Designing a minibinder against a DUF2383 protein

Let us begin with a tryptophan, whose broad double ring sits on a helix of our target, a DUF2383 domain-containing protein from Paracoccaceae. Along that helix, greasy side chains mingle with charged ones.

Here is the target: MEPNPLHPTLDADPSPTEALSELHTRLLDTVAGFDKALEKAEPDFARIVRAFLDLHRDHANATGDMLARAGHDPGRDGSVFGTVNRGLVEVRSWFDRIDIEQMDALVQAEKHLLEAFDIAIASIADDQRKAALGAMRDAQIALMDQHCPPS

And here is our starting binder, 72 residues in three helices: SEREELKRKEVIIIDLLYELGYKARNGSEKEFLEFKRKFLREAEKLLPKEQYESIKKIANAVERHGEKYFAR

Predicted starting complex, target first:
Amino acid sequence: MEPNPLHPTLDADPSPTEALSELHTRLLDTVAGFDKALEKAEPDFARIVRAFLDLHRDHANATGDMLARAGHDPGRDGSVFGTVNRGLVEVRSWFDRIDIEQMDALVQAEKHLLEAFDIAIASIADDQRKAALGAMRDAQIALMDQHCPPS
Amino acid sequence: SEREELKRKEVIIIDLLYELGYKARNGSEKEFLEFKRKFLREAEKLLPKEQYESIKKIANAVERHGEKYFAR
């Protein structure tokens, strides 16, 4: 079974506001999840988790500001991905983290966040916002390159 | 080995769960329900009955939270 194939077609593309709201919501949910991970992380891994957490907080604030400047309420309901993240915690507990690598869990979460960046960047026509989101995506990739083993 | 197979199953389920969330936020209701059926079929193959029942509850919760996006 191949991991994470995208559905070959979608009935509708998200609007720029929808894609940006989705990204912002996923950043908020990722911050919440990394806060929890930090509570349980051993010192060496905690340093890595904190670096990503700080970056995601900055990006959540920046995307929230983009939504506010566009006259939209920043998404306050991350219930879909809040539910997904709770499911991820439960699933990981079933496997007792066999050959556990907290780093693998982090990398998987980071990759899925990059997908949300890609969708938002593709949806936005405004060059300034597209460049800002690109810079955020690049910063995330750089942090992954610094701390994560090559896949 | 049994360890490698369990890790593979974990990765597959997690990736499918992320995709389910993506479909709920960004896909049509039809696309989401088609994927939910696929997700549950794959989960049933990979998970013991008790875990499969839990994954069904998670999928149903994702659907409930996604409903506000389907009418778009």

Every structure and outcome we will discuss is computed by a prediction model, and none is measured. Each round makes edits to the template, meaning the best binder so far, and they carry forward only if they improve on it. The starting design has no reliable placement on the target, so we cannot say what its residues touch.

Round one is R3→M + I13→M + E31→K, with two methionines in the first helix and a charge reversal in the second. Predicted affinity stays about level, and the binder's position remains uncertain.

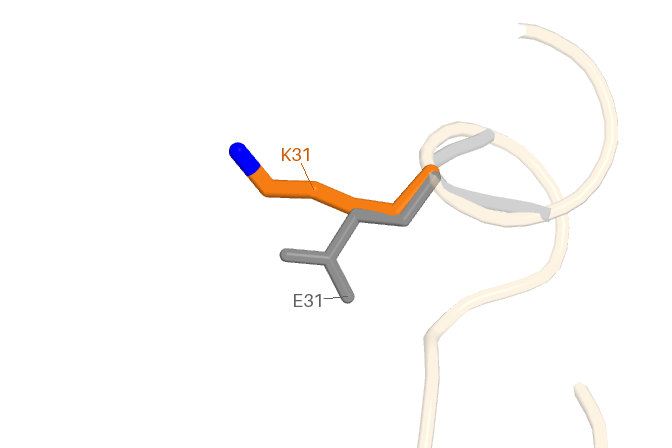
E31→K is shown with no target residue near enough to draw; in close-ups, old side chains are gray, new ones orange and target residues blue. The close-ups each come from a single predicted structure, whose polar contacts are dashed; the discussion ignores those that don't recur across predictions.

Round two, D15→E + S54→D + H65→A, lengthens an acid in the first helix, while the third gains an acid and loses a ring. Computed binding hardly moves, and there is still no dependable interface to inspect.

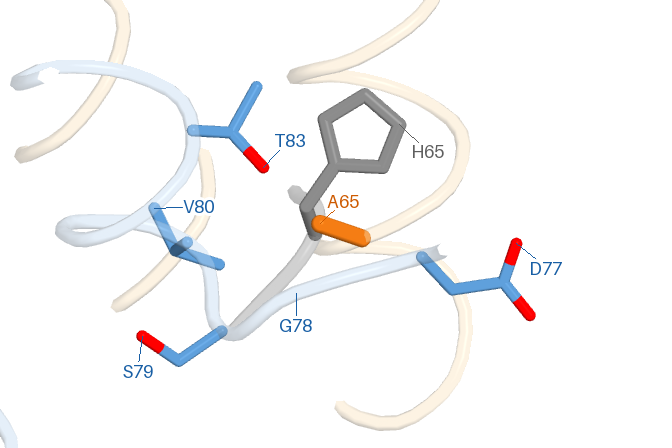
H65→A appears with target D77, S79, V80 and T83.

Round three tries L17→P + I58→T + H65→S, a proline in the first helix and two small polar residues in the third. This variant is inferior by the score. No contacts explain that, though proline, which cannot donate a backbone hydrogen bond, may disturb the helix.

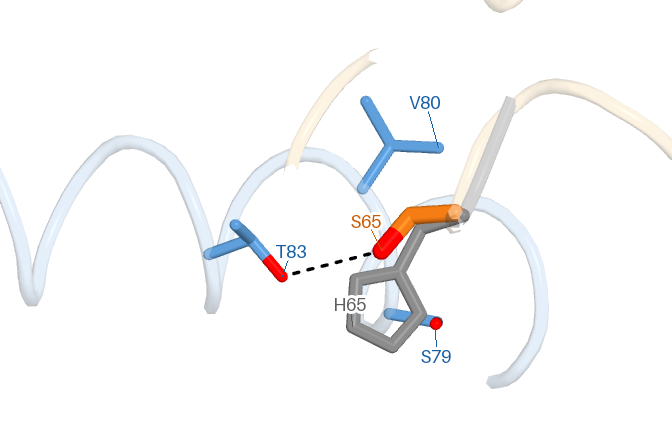
H65→S is drawn with target S79, V80 and T83.

Round four, I14→L + L17→M + K68→R, makes conservative swaps in the first and third helices. Predicted affinity is about the same, so the template stays, but this variant does have a definite placement. Its L14 lies against target L88, V91 and R92, M17 meets target G87, L88 and V91, and R68 grazes target D77 and S79. That suggests a hydrophobic patch where the first helix can rest.

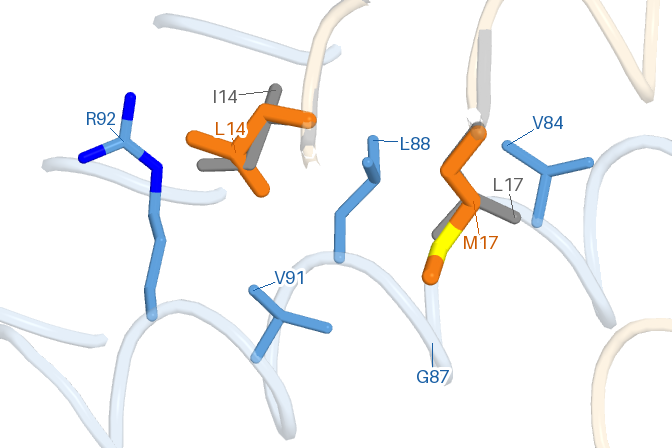
I14→L + L17→M is shown with target G87, L88, V91 and R92.

Round five is I14→L + L16→N + I55→Q, pairing the same leucine with amides in the first and third helices. Computed binding is essentially unchanged. L14 again finds target L88 and V91, while N16 has no lasting partner. Q55 hydrogen-bonds to target E90 and rests on V91 and our tryptophan, W94. Plausible contacts, then, need not add up to a gain.

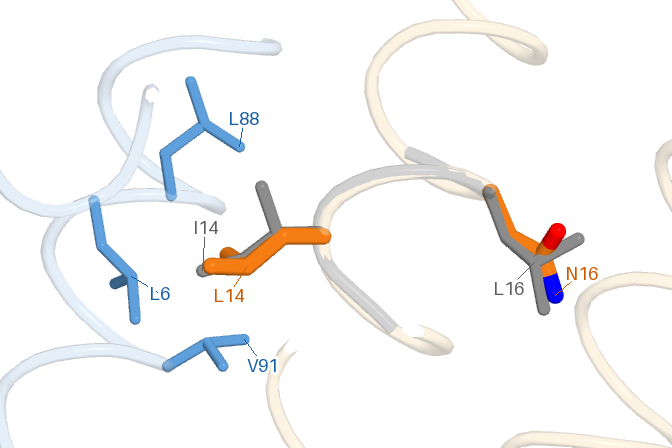
I14→L + L16→N appears with target L6, L88 and V91.

Round six makes one edit, E34→D, shortening an acid in the second helix. By the score it is roughly a tie. The charge is preserved, and the placement is unresolved.

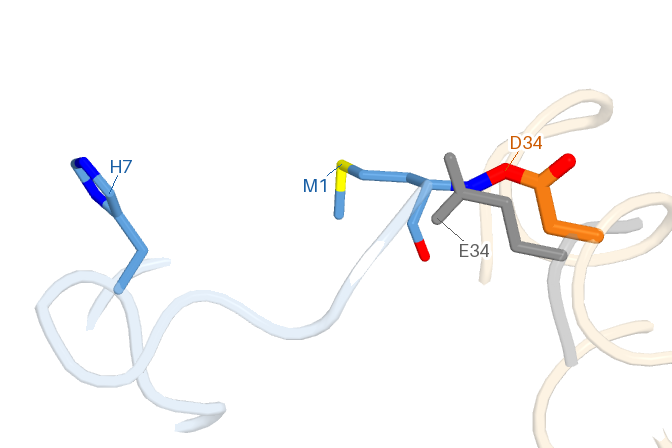
E34→D is drawn with target M1 and H7.

In round seven, H65→F exchanges a polar ring in the third helix for a hydrophobic one. Predicted affinity holds steady. Extra grease here is apparently not enough to settle the binder.

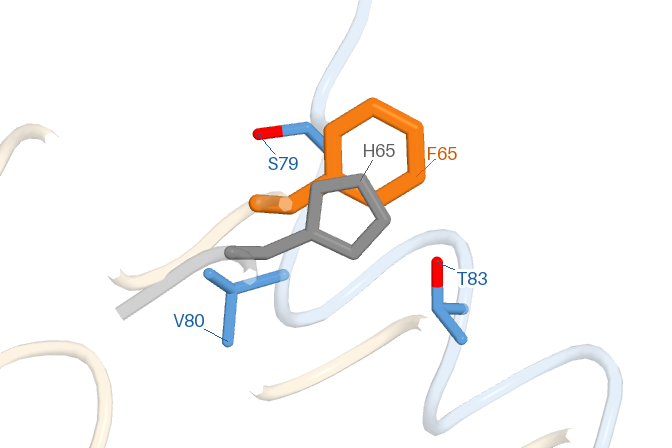
H65→F is shown with target S79, V80 and T83.

Round eight, E10→F + L17→G + K23→M, takes two charges and a leucine out of the first helix. Computed binding goes down. We have no trustworthy contacts to read, but glycine may loosen the helix at the position where we suspected proline.

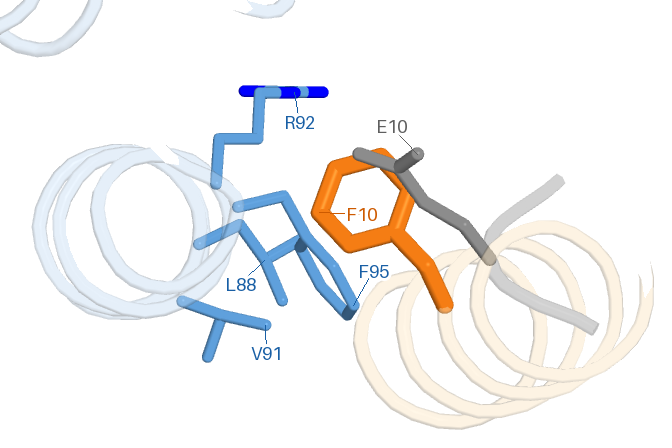
E10→F appears with target L88, V91, R92 and F95.

Round nine is D15→L + E31→Y + L46→V, replacing two acids and trimming a leucine across the first two helices. Predicted affinity falls. With the binder still unplaced, the cause is unclear.

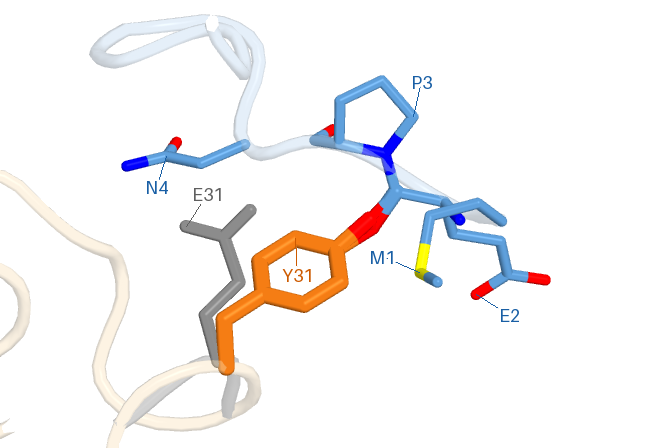
E31→Y is drawn with target M1, E2, P3 and N4.

Round ten, Q51→H, trades an amide for a ring near the start of the third helix. Computed binding goes up sharply, and this becomes the template. The binder now has a defined position, with H51 against target W94. Since the edit comes alone, it earns the credit. Perhaps the compact histidine settles on the tryptophan more readily than a long, flexible glutamine.

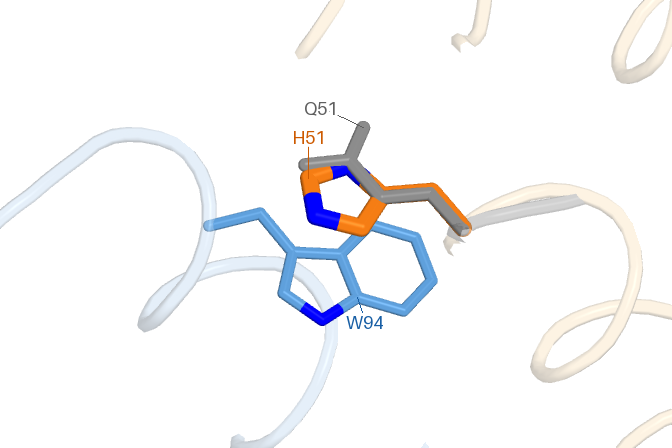
Q51→H is shown with target W94.

Round eleven tries Y18→R + Y22→W + I55→S. In the first helix, Y18 touches target L6 and L88, and Y22 has no regular partner; in the third, I55 leans on target W94. The modelled interface deteriorates badly. R18 keeps target L88 and hydrogen-bonds to target T25, but S55 only brushes the tryptophan. New contacts elsewhere, including a hydrogen bond from binder S54 to target E90, do not compensate. Lost hydrophobic cover on the tryptophan is one likely cost.

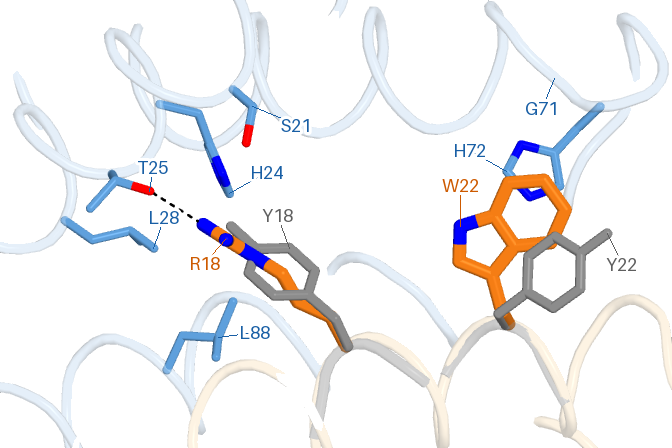
Y18→R + Y22→W appears with target H24, T25, L28 and L88.

Round twelve, H51→V + I55→Y + Y69→T, stays within the third helix, where H51 and I55 share target W94 and Y69 touches target V80. The result is far inferior by the score. The binder shifts: V51 moves to target F95, Y55 moves to target L88, and T69 has no steady contact. The first helix gains target F81 and V84, while its K9 and E10 let go of F95. The bulky tyrosine may not fit the old arrangement, though we cannot separate the edits.

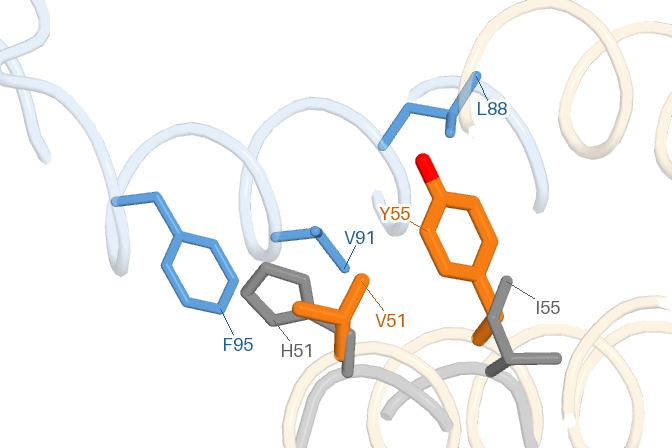
H51→V + I55→Y is drawn with target L88, V91 and F95.

Round thirteen is G21→S + Y22→F + I58→A. G21, in the first helix, skims target V80, F81 and V84, its neighbor Y22 is unengaged, and I58, in the third, covers target G87 and E90. Predicted affinity falls steeply, and the placement becomes uncertain. Serine may crowd a close approach, or alanine may be too short to fill the hollow over the target's glycine.

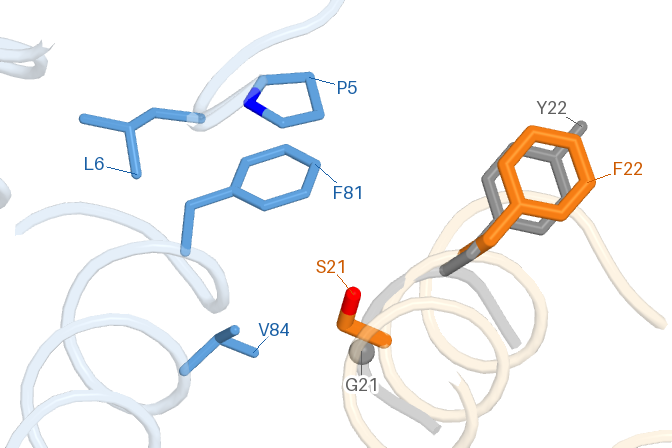
G21→S + Y22→F is shown with target P5, L6, F81 and V84.

Round fourteen brings H51→S + S54→E + Y69→K, all in the third helix. Beforehand, H51 and S54 touch target W94, and Y69 touches target V80. The modelled interface improves, and all three edits carry forward. S51 keeps the tryptophan, K69 makes no stable contact, and E54 lies along both target W94 and E90. Its longer side chain may add enough packing to offset having two acids close together, but any of the three edits could be responsible.

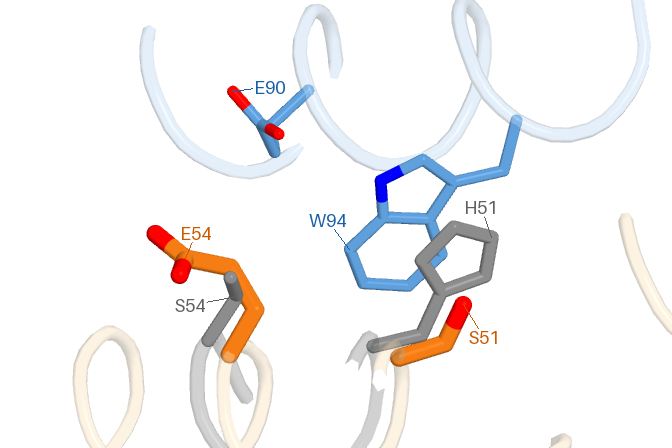
H51→S + S54→E appears with target E90 and W94.

Round fifteen is E10→N + L17→I + S51→W. E10 rests on target F95, near the like charge of target D96; L17 covers target G87 and L88; S51 meets target W94. Computed binding drops a long way. N10 retains its phenylalanine partner, I17 lies on target V84, L88 and V91, and W51 reaches both target W94 and F95. Yet binder K9 and L47 lose F95, and binder I14 loses target R92. The large ring may displace its neighbors, and branched isoleucine may suit the hollow less well than leucine.

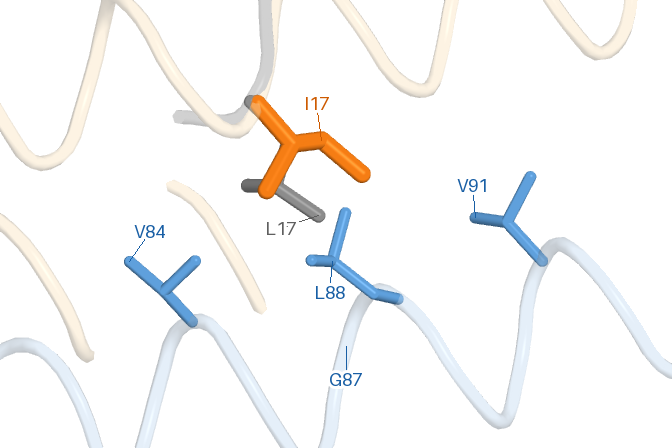
L17→I is drawn with target V84, G87, L88 and V91.

Round sixteen makes the single edit I14→S, where the isoleucine presses against target L88 and R92. Predicted affinity falls heavily, and the binder no longer has a clear position. Presumably this template depends on that hydrophobic support in the first helix.

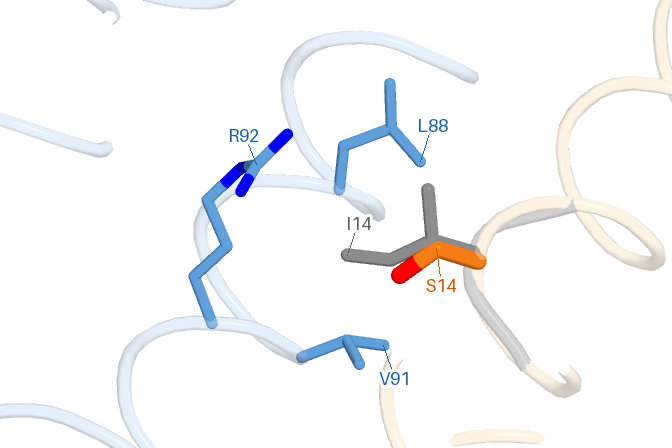
I14→S is shown with target L88, V91 and R92.

Round seventeen is K9→R + I14→S + S51→H. In the template, K9 touches target F95, I14 touches target L88 and R92, and S51 touches target W94. Predicted affinity rises, giving us a new template. R9 lies on the phenylalanine and H51 on the tryptophan, while S14 just grazes target L88 and V91. So the serine that is so costly alone is tolerated in this company. Arginine and histidine both have flat groups suited to aromatic rings, and either or both may make the isoleucine dispensable.

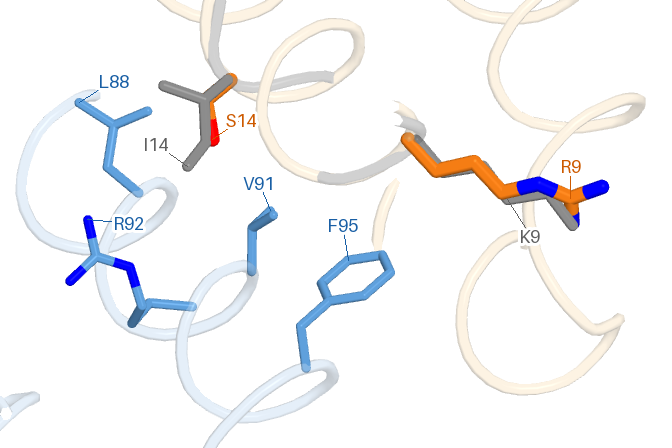
K9→R + I14→S appears with target L88, V91, R92 and F95.

Round eighteen, H51→Y + E54→L + I55→V, changes three residues that touch target W94, with E54 also beside target E90. The variant is far inferior by the score, and cannot be placed with confidence. Enlarging one side chain, making another greasy and shortening the third may spoil the fit around the tryptophan.

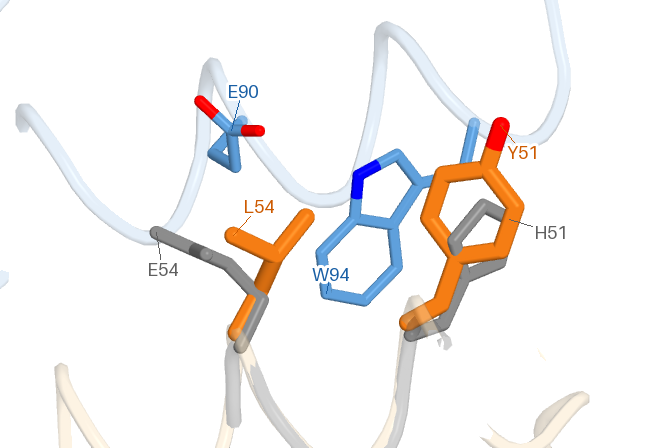
H51→Y + E54→L is drawn with target E90 and W94.

Round nineteen, E54→S, removes the acid lying against target E90 and W94. Computed binding is about unchanged, and the template stays. Serine keeps the tryptophan contact, while both the packing against the target's acid and the charge conflict disappear. Those effects may cancel, which cautions us against crediting glutamate for round fourteen.

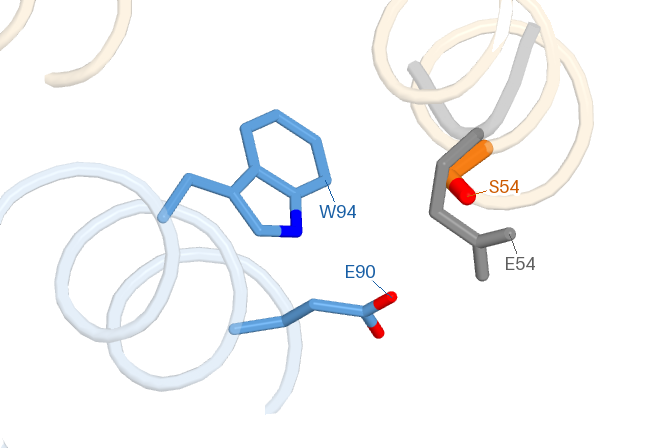
E54→S is shown with target E90 and W94.

The best design overall comes from round seventeen: SEREELKRREVIISDLLYELGYKARNGSEKEFLEFKRKFLREAEKLLPKEHYEEIKKIANAVERHGEKKFAR

It carries K9→R + I14→S + Q51→H + S54→E + Y69→K. Its predicted affinity is far above that of the start, and its interface is modelled with confidence.

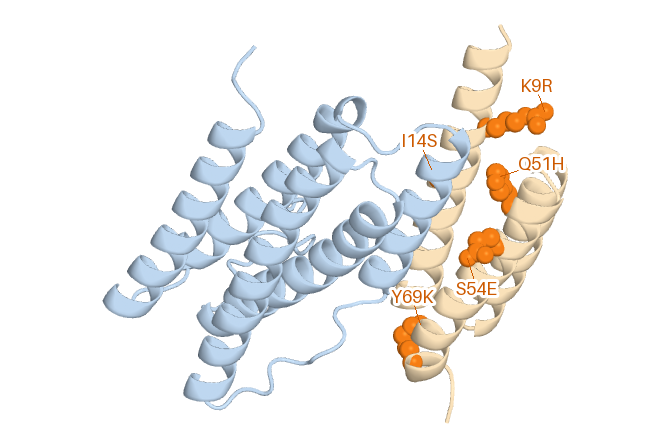
The whole final complex is shown with the target pale blue, the binder pale orange and side chains that differ from the start as orange spheres.

What, then, does this target want? The predictions favor a close fit around its aromatic pair, W94 and F95. Binder H51, E54 and I55 surround the tryptophan, binder L6, R9 and E10 meet the phenylalanine, and L47 reaches both from a binder loop. Histidine at 51 has the clearest support, though serine also serves in one template. Position 54 accepts glutamate or serine, while 55 seems best left as isoleucine.

Along the target's helix, the favored design offers hydrophobic side chains: I13 on target V91, L17 and I58 over target G87, and Y18 on target F81, which binder R25 also touches. Polar links complete the interface, with salt bridges from binder E10 to target R92 and binder K68 to target D77, and a hydrogen bond from binder H65 to target T83. No round isolates their value in this arrangement.

The predictions argue against proline or glycine at binder position 17, larger aromatic rings at 51, and smaller side chains at 55 or 58, although each warning comes from combined edits. They also disfavor stripping the hydrophobic side chain from position 14 by itself; that edit is tolerated here only alongside arginine at 9 and histidine at 51.